Side-chain preferences at the interface between a minibinder and a DNA transformation protein

The target was a DNA transformation protein, possibly only one domain of it. Its binding site spanned several strands and their neighbouring loops, where methionine, proline and aromatic side chains lay among charged ones.

Target sequence: MPAIKAFLEHVLEKLTSLGPVTGRSMFGGFGVFHDEEMFGLISNDVLYLKADDSNREDYLSRGSSQYKPMPYFRVPDDVFENSEDLSRWAQKSVAIAHAPPKKKK

The starting design was a helical minibinder of 89 residues: MSKEEEAAKKIIEIFYEFYKKGKLDLEKLMKLAEIFLDIEEKEIKKKLEKEAKELKKKKGLSEEEVKEIFESAYYYIKDLVEYKRELMN

This is the structural model for those sequences.
């Protein structure tokens, strides 16, 4: 029985409020996608979420490790355990994943 | 073969080895990613897809195996290039 897929299914269940969230086999674990944009990854049963300048400090202040050198950071255990908190943090990552390239206007 | 095509081939080979052995040559990957800093995302994807198909033939990979190698390579490079571009501002 593939234990890695069980963790993916657990994560997807926690994130159903975000809409169409799926997993794809990647990196020896899973990429986590919202509507064709990757916003998270799972490695060794650890969930990492995409960050940029707007939310990186949320992770760093908690001592979260980075999935180096990619801009993905480990979700703190207390955040992961609380589905409302996890959804709130993941919504930022989804928005980051869907953001258009920065342009002058 | 252009340098972008050669880099794509080497990247696919790096992710094949990662798939097979679980070790990623990060130092080499970081150098190869620099070749794509001025290349559009769609072109990066096309070049990696082409090289993944070549690898599939050479190694006799299944559709599922080559898909995992390609997607790992593409999404790793895509995010890495985006990050390196931000650091250069």
């Amino acid at each position: 029985m593939p234990a890695i897929k069980a963790f993916l299914e657990h994560v997807l269940e926690k994130l159903t409020s975000l809409g169409p969230v799926t997993g794809r086999s990647m990196f020896g674990g899973f990429g986590v996608f919202h509507d064709e944009e990757m916003f998270g990854l799972i490695s060794n049963d650890v969930l990492y979420l995409k960050a940029d300048d707007s939310n990186r400090e949320d992770y760093l202040s908690r001592g979260s490790s980075q999935y180096k050198p990619m801009p993905y950071f480990r979700v703190p255990d207390d955040v992961f355990e609380n589905s409302e908190d996890l959804s709130r943090w993941a919504q930022k990552s989804v928005a980051i994943a869907h953001a258009p390239p920065k342009k002058k206007k | 073969m252009s340098k972008e095509e050669e880099a794509a081939k080497k990247i696919i080979e790096i992710f094949y080895e990662f798939y097979k052995k679980g070790k990623l040559d990060l130092e080499k990957l970081m150098k190869l990613a620099e070749i794509f800093l001025d290349i559009e995302e769609k072109e990066i994807k096309k070049k990696l897809e082409k090289e993944a198909k070549e690898l599939k033939k050479k190694k006799g990979l299944s559709e599922e195996e080559v898909k995992e190698i390609f997607e790992s390579a593409y999404y790793y490079i895509k995010d890495l290039v985006e990050y390196k571009r931000e650091l250069m501002n």

All structures and effects on binding described here were predicted by computation, and none was measured. In the starting model, the binder met the target mainly through helix 4, from E68 to E82, with further contacts from F18 in helix 1 and from L26 and M30 in helix 2. Each variant was made from the best design available at that point, called the current lead, and was compared with it.

Upon the helix 4 swaps Y75L/D79N, the complex was predicted to form far less readily. The binder's Y75 had rested against target M26, F33 and M38, while its D79 had formed a salt bridge with target K50, touched M70 and hydrogen-bonded to Y72. The variant could not be placed reliably on the target, so its contacts were unknown, and the loss of the ring could not be separated from the loss of the charge. The starting design remained the current lead.

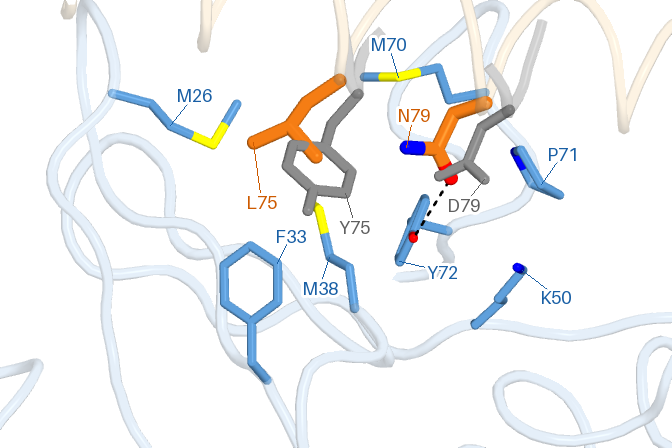
Y75L/D79N beside target M26, F33, M38, K50, M70 and Y72, with old side chains in gray, new ones in orange and target residues in blue. Here and below, any dashes link polar atoms that lie close in one sampled model; some don't hold up in repeat predictions, and the text doesn't count them.

After F18Q/E71D, the predicted affinity for the target was higher. In helix 1, the binder's Q18 lay against target F27 as the phenylalanine had. In helix 4, the shorter D71 preserved both the salt bridge with target R24 and the contact with M26, while binder K67 came close to the like charge of R24. These contacts did not explain the gain, and neither swap could be credited alone. Both were carried forward.

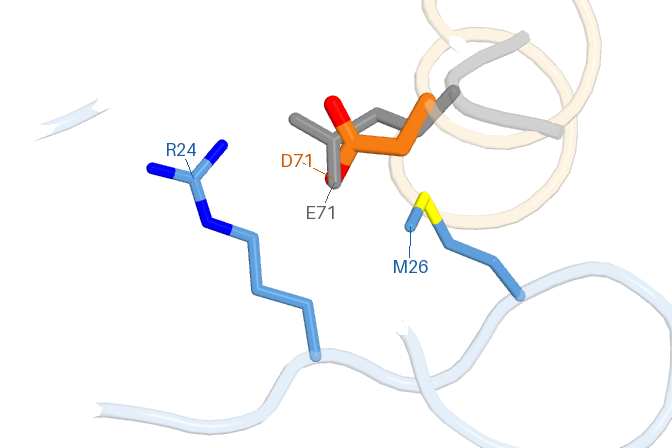
E71D beside target R24 and M26.

Once D79N/E86D was introduced into helix 4, binding was expected to decrease sharply relative to the current lead. The binder's N79 still hydrogen-bonded to target Y72 but, being neutral, made no salt bridge with K50. Binder E86 had paired with target R56 and bonded to the backbone of D53, whereas the shorter D86 only grazed target K102. Either lost charge pair could have contributed, and the variant was dropped.

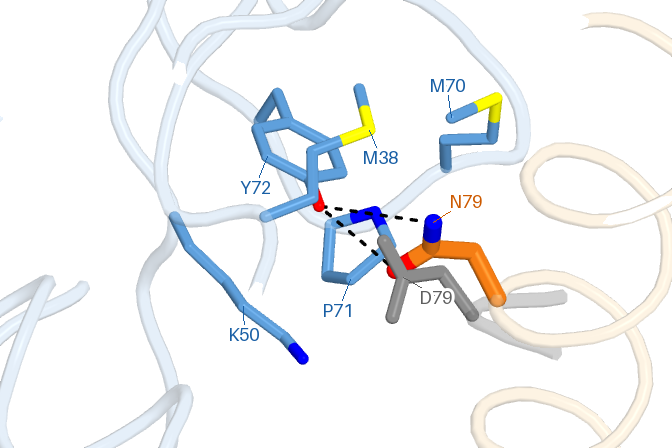
D79N with target K50, M70 and Y72.

With M30Y in helix 2, the modelled complex formed about as readily as before. The tyrosine leaned on target P69 just as the methionine had, and its ring found no additional partner. The binder kept M30.

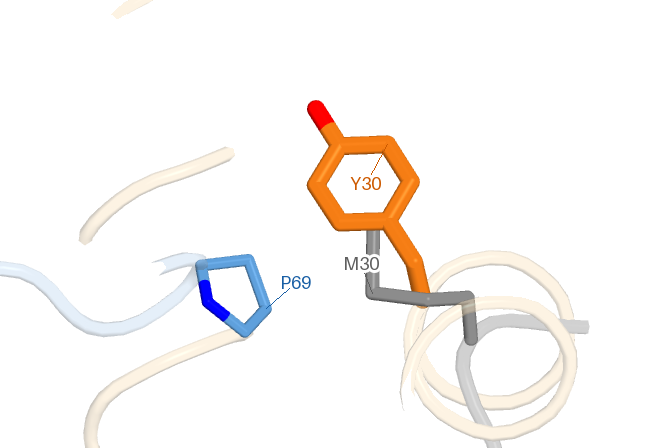
M30Y next to target P69.

After E68Y/Y76G in helix 4, the computed affinity was far lower. The binder's Y68 retained the glutamate's contact with target S25, added M26 and hydrogen-bonded to the backbone of F27 and G28. Its G76, however, scarcely reached target F27 and M70, which the tyrosine had covered. Glycine removes packing surface and tends to destabilize helices, which may have outweighed the new contacts, although neither swap was isolated. Both were discarded.

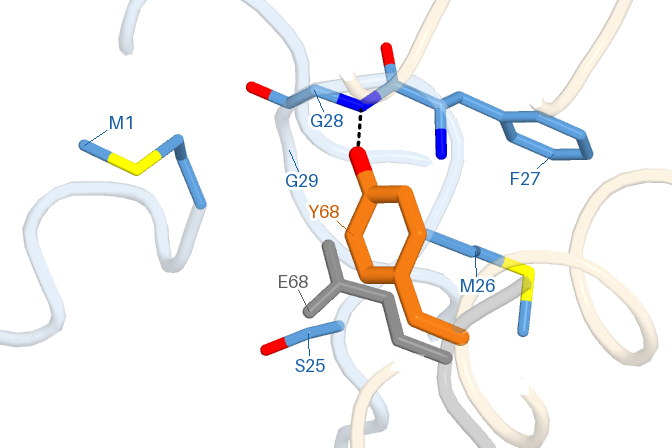
E68Y alongside target S25, M26, F27 and G28.

For the S72F variant, binding was expected to fall well below that of the current lead. This small helix 4 serine had hydrogen-bonded to the backbone of target F27. Phenylalanine touched target M26 and F27 but could not supply that bond, and the binder's F15 and Y76 both lost contact with F27. The ring probably crowded a closely fitted loop of the target, and the serine stayed.

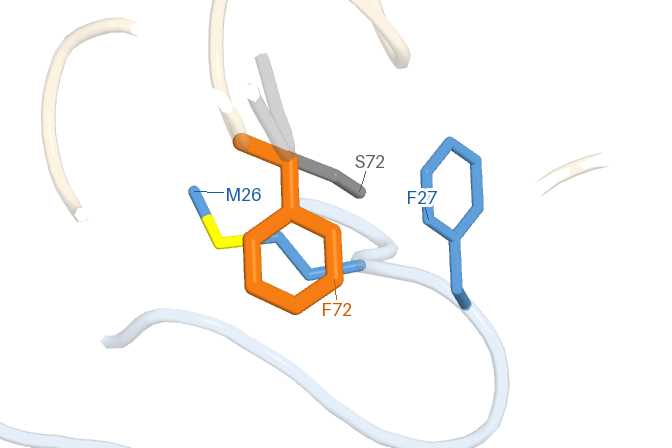
S72F against target M26 and F27.

Upon D71F, the complex was predicted to form much less readily. The phenylalanine lay against target R24 and F33, but the salt bridge with R24 was gone. Neighbouring helix 4 contacts also shifted, with binder E68 leaving target S25 and binder Y75 leaving target M26. Nonpolar contact seemed a poor substitute for an acid facing this arginine, and D71 was retained.

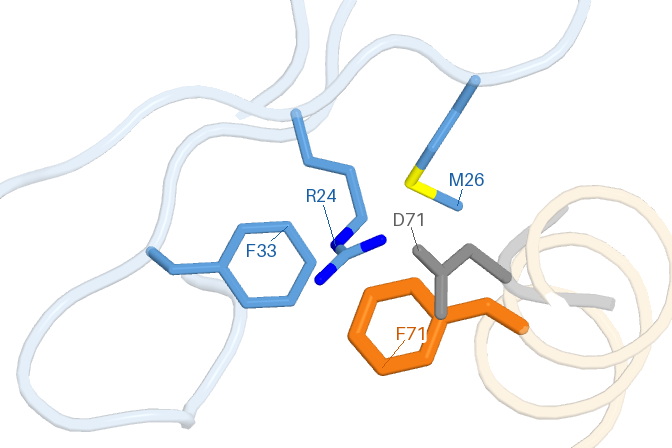
D71F among target R24, M26 and F33.

After D79L, the predicted affinity was far lower, and the swap was rejected. Leucine made nonpolar contact with target M70 and Y72, but offered neither the salt bridge to K50 nor the hydrogen bond to Y72. This variant isolated binder position 79. Together with the earlier asparagine variants, it suggested that the site needed the aspartate's negative charge as well as a side chain of about that size.

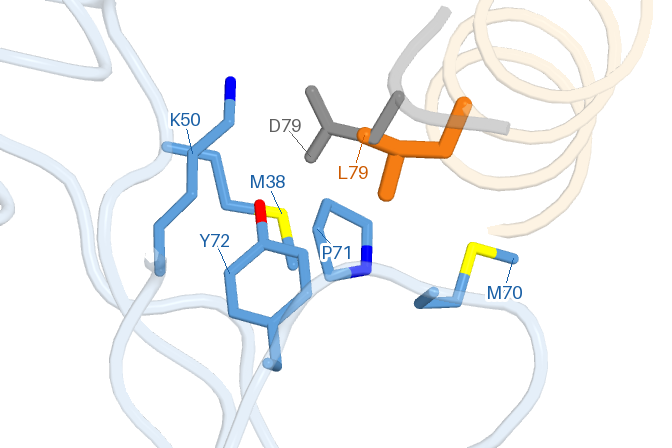
D79L with target K50, M70 and Y72.

Once L26W was placed in helix 2, binding was expected to increase relative to the current lead. The binder's leucine had touched target P69, and the broader tryptophan extended across both P69 and M70. Elsewhere, binder Y75 gained a hydrogen bond to the backbone of target E36 and binder E41 met target P101, although binder Y76 left target F27. Fuller coverage of the nonpolar loop plausibly accounted for the gain, and W26 was carried forward.

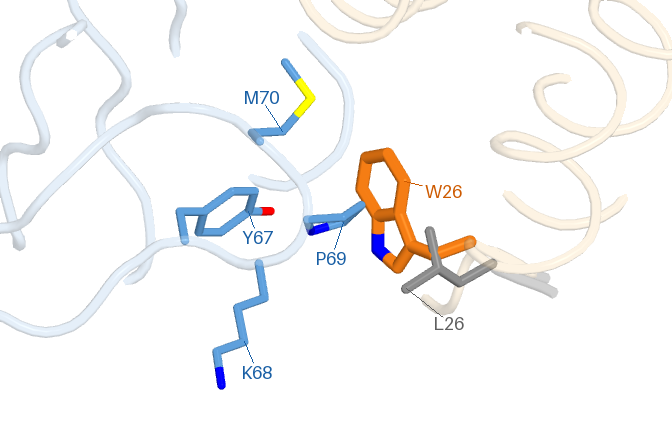
L26W beside target Y67, K68, P69 and M70.

Upon R85V, near the end of helix 4, the modelled complex formed more readily. The arginine had bonded to the backbone of target K102 and touched K103. Valine instead lay along K102, K103 and K104, and the binder's N89 gained hydrogen bonds to the backbone of target K103 and K105. Removing a long, positive side chain may have let this lysine-rich tail settle closer. The variant became the current lead.

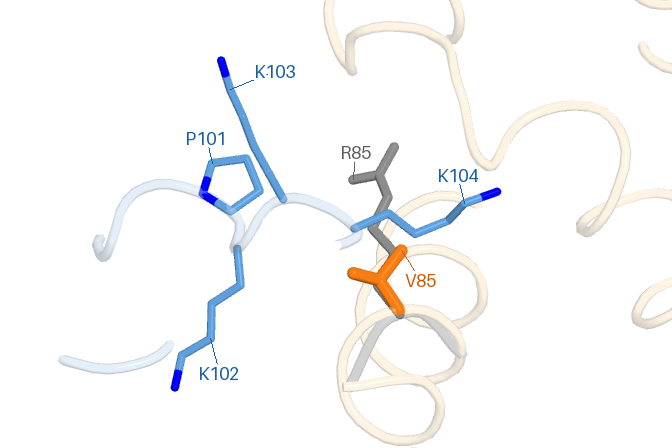
R85V along target P101, K102, K103 and K104.

After E68I, the computed affinity was about the same. Isoleucine contacted target S25 and M26, as the binder's glutamate did in the current lead, which suggested that this helix 4 contact did not depend on charge. The swap was not adopted.

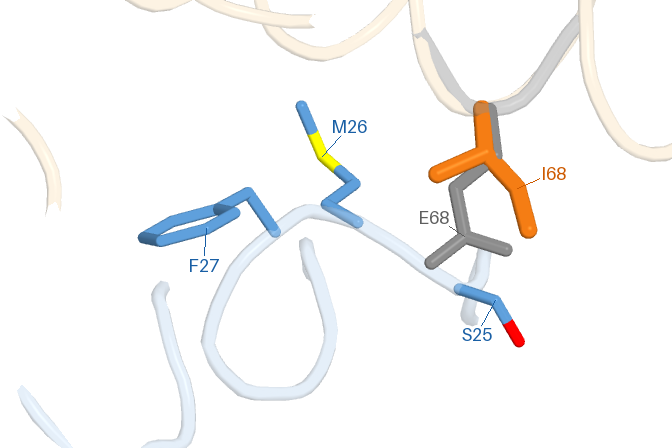
E68I near target S25, M26 and F27.

For the combination E68I/Y75W, binding was expected to stay level with the current lead. The binder's I68 again met target S25 and M26. Its W75 kept target F33 and M38 and added M26 and E37, but gave up the hydrogen bond to the E36 backbone, while binder K78 lost its salt bridge with target E37. Gains and losses may have cancelled, and neither swap was kept.

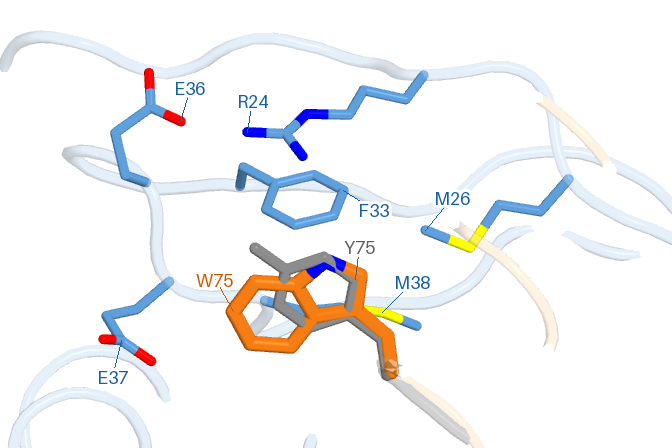
Y75W, from the paired swaps, among target M26, F33, E36, E37 and M38.

With Y75W alone, the complex was predicted to form about as readily as with the current lead. The tryptophan made the same exchange, covering more of the target at the cost of the E36 backbone bond and the pairing of binder K78 with target E37. This patch appeared to accept either large aromatic side chain, and the tyrosine remained.

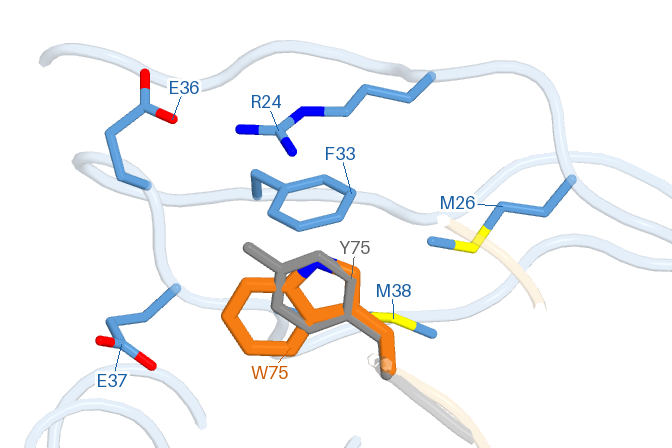
Y75W alone among target M26, F33, E36, E37 and M38.

After G22I, in the loop between the binder's first two helices, the predicted affinity was much lower. Both residues made only glancing contact with target F27, so the contacts did not explain the result. The loop may have needed a backbone conformation open to glycine but difficult for a branched side chain. G22 was retained.

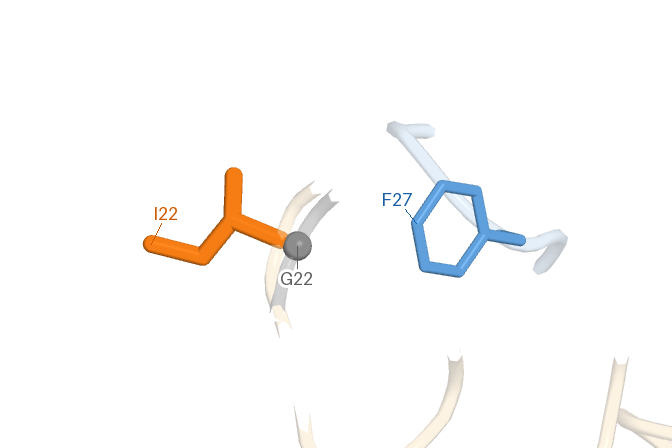
G22I near target F27.

Once E41R was introduced into helix 3, binding was expected to remain roughly unchanged. The arginine kept the contact with target P101 and formed a salt bridge with E37. However, binder K78 lost its own bridge to E37, and binder E82 lost its bridge to target K50. Charge pairing seemed to have been rearranged without net benefit, and the current lead stood.

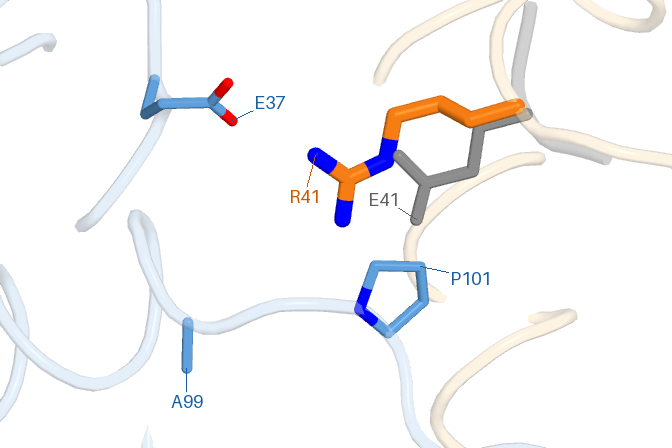
E41R with target E37, A99 and P101.

Upon M30D/Y76F, the modelled complex formed about as readily. The binder's D30 still touched target P69. Its F76, lacking the hydroxyl, lost the hydrogen bond that Y76 made to the backbone of target F27 in the current lead, and exchanged target M26 for L41 while keeping M38 and M70. The contrast with the glycine variant suggested that the ring mattered more than its hydroxyl, although both observations came from paired swaps. Neither swap was carried forward.

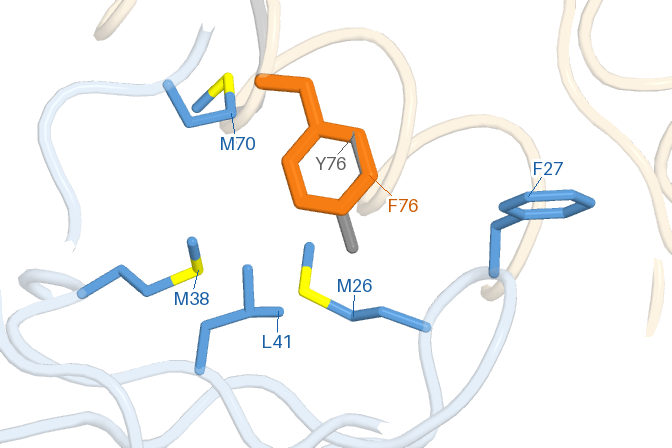
Y76F among target M26, F27, M38, L41 and M70.

After Y83K/V85E in helix 4, the computed affinity was far lower. The binder's Y83 had rested on target P71, whereas K83 hydrogen-bonded to the backbone of P69. Binder E85 formed a salt bridge with target K103 but lacked the valine's contacts with K102 and K104. The new polar bonds apparently failed to repay the lost packing, though the share due to each swap was unknown. The variant was set aside.

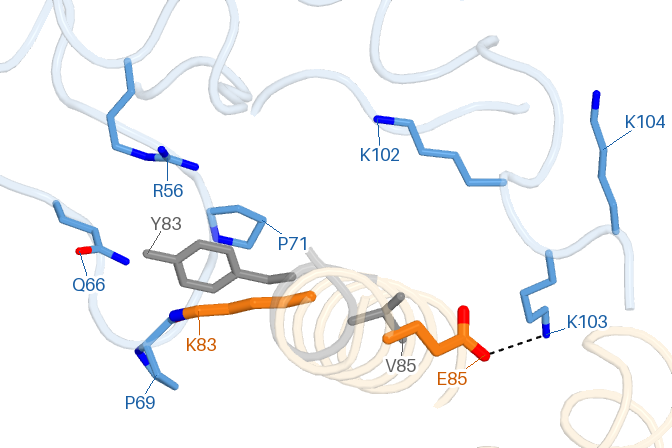
Y83K/V85E with target P69, P71, K102, K103 and K104.

For the E68T variant, binding was expected to stay level with the current lead. Threonine touched target S25 and M26, as glutamate and isoleucine had. Acidic, nonpolar and small polar side chains thus appeared interchangeable at this binder position, and E68 stayed.

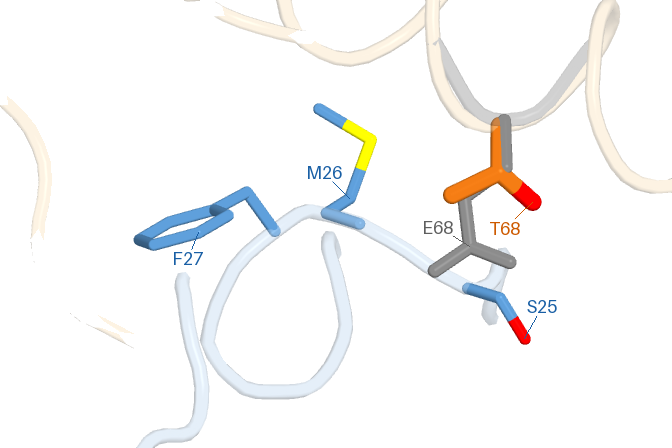
E68T near target S25, M26 and F27.

Upon S72L/E82W in helix 4, the complex was predicted to form far less readily. The binder's L72 touched target M26 and F27, but the hydrogen bonds from binder S72 and Y76 to the F27 backbone disappeared. Binder W82 spread over target K50, D52, P71 and I96 at the expense of the glutamate's salt bridge with K50. The result echoed S72F, although the lost charge pair could also have contributed, and both swaps were rejected.

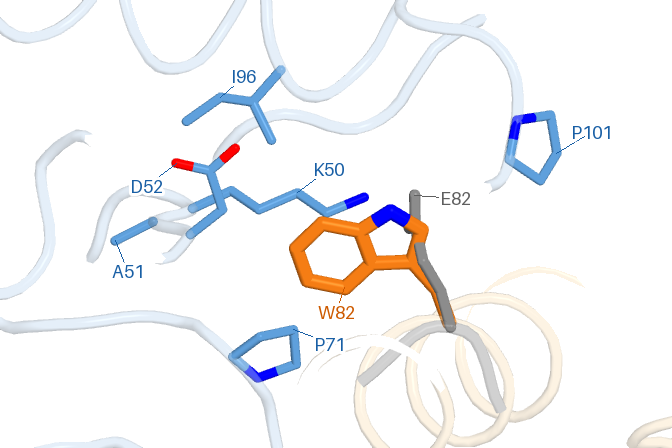
E82W among target K50, D52, P71 and I96.

The best design overall was therefore F18Q/L26W/E71D/R85V, which had a confidently modelled interface and was predicted to bind far better than the starting design.

Final sequence: MSKEEEAAKKIIEIFYEQYKKGKLDWEKLMKLAEIFLDIEEKEIKKKLEKEAKELKKKKGLSEEEVKEIFDSAYYYIKDLVEYKVELMN

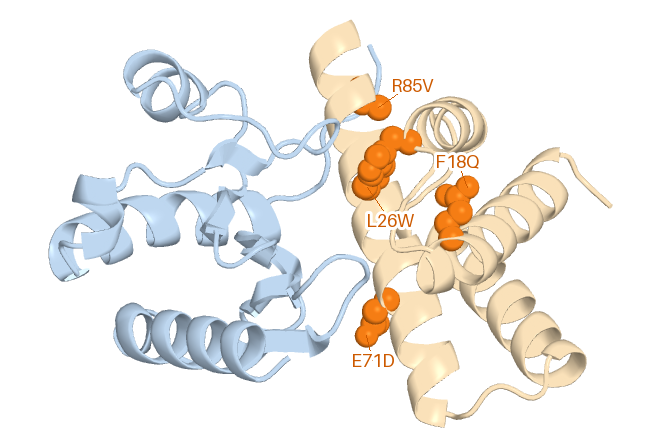
The whole final complex, with the target in pale blue, the binder in pale orange and the side chains changed by F18Q/L26W/E71D/R85V as orange spheres.

Taken together, the predictions favored a binder whose helix 4 carried the interface through acids facing the target's basic residues and rings covering its nonpolar surface. The preferred acids were D79, against target K50 and Y72, and D71, against target R24. Binder E82 and E86 also paired with target K50 and R56, respectively, though neither was changed alone. Binder position 72 suited a small side chain able to hydrogen-bond to the backbone of target F27, and positions 75 and 76 suited aromatics near target F33, M38 and M70. Around this core, the predictions favored tryptophan at binder position 26, over target P69 and M70, and a compact, uncharged valine at position 85, beside the target's lysine-rich tail. Binder positions 30, 41 and 68 accepted some changes without benefit.

The changes to avoid, by the same predictions, were removing the charge at binder position 71 or 79, adding bulk at 72 and putting a branched residue in place of the loop glycine at 22. Losing the ring at 75, 76 or 83 also accompanied poor outcomes, but only in paired swaps. Added packing was not rewarded where it displaced a salt bridge or hydrogen bond at the centre of the site.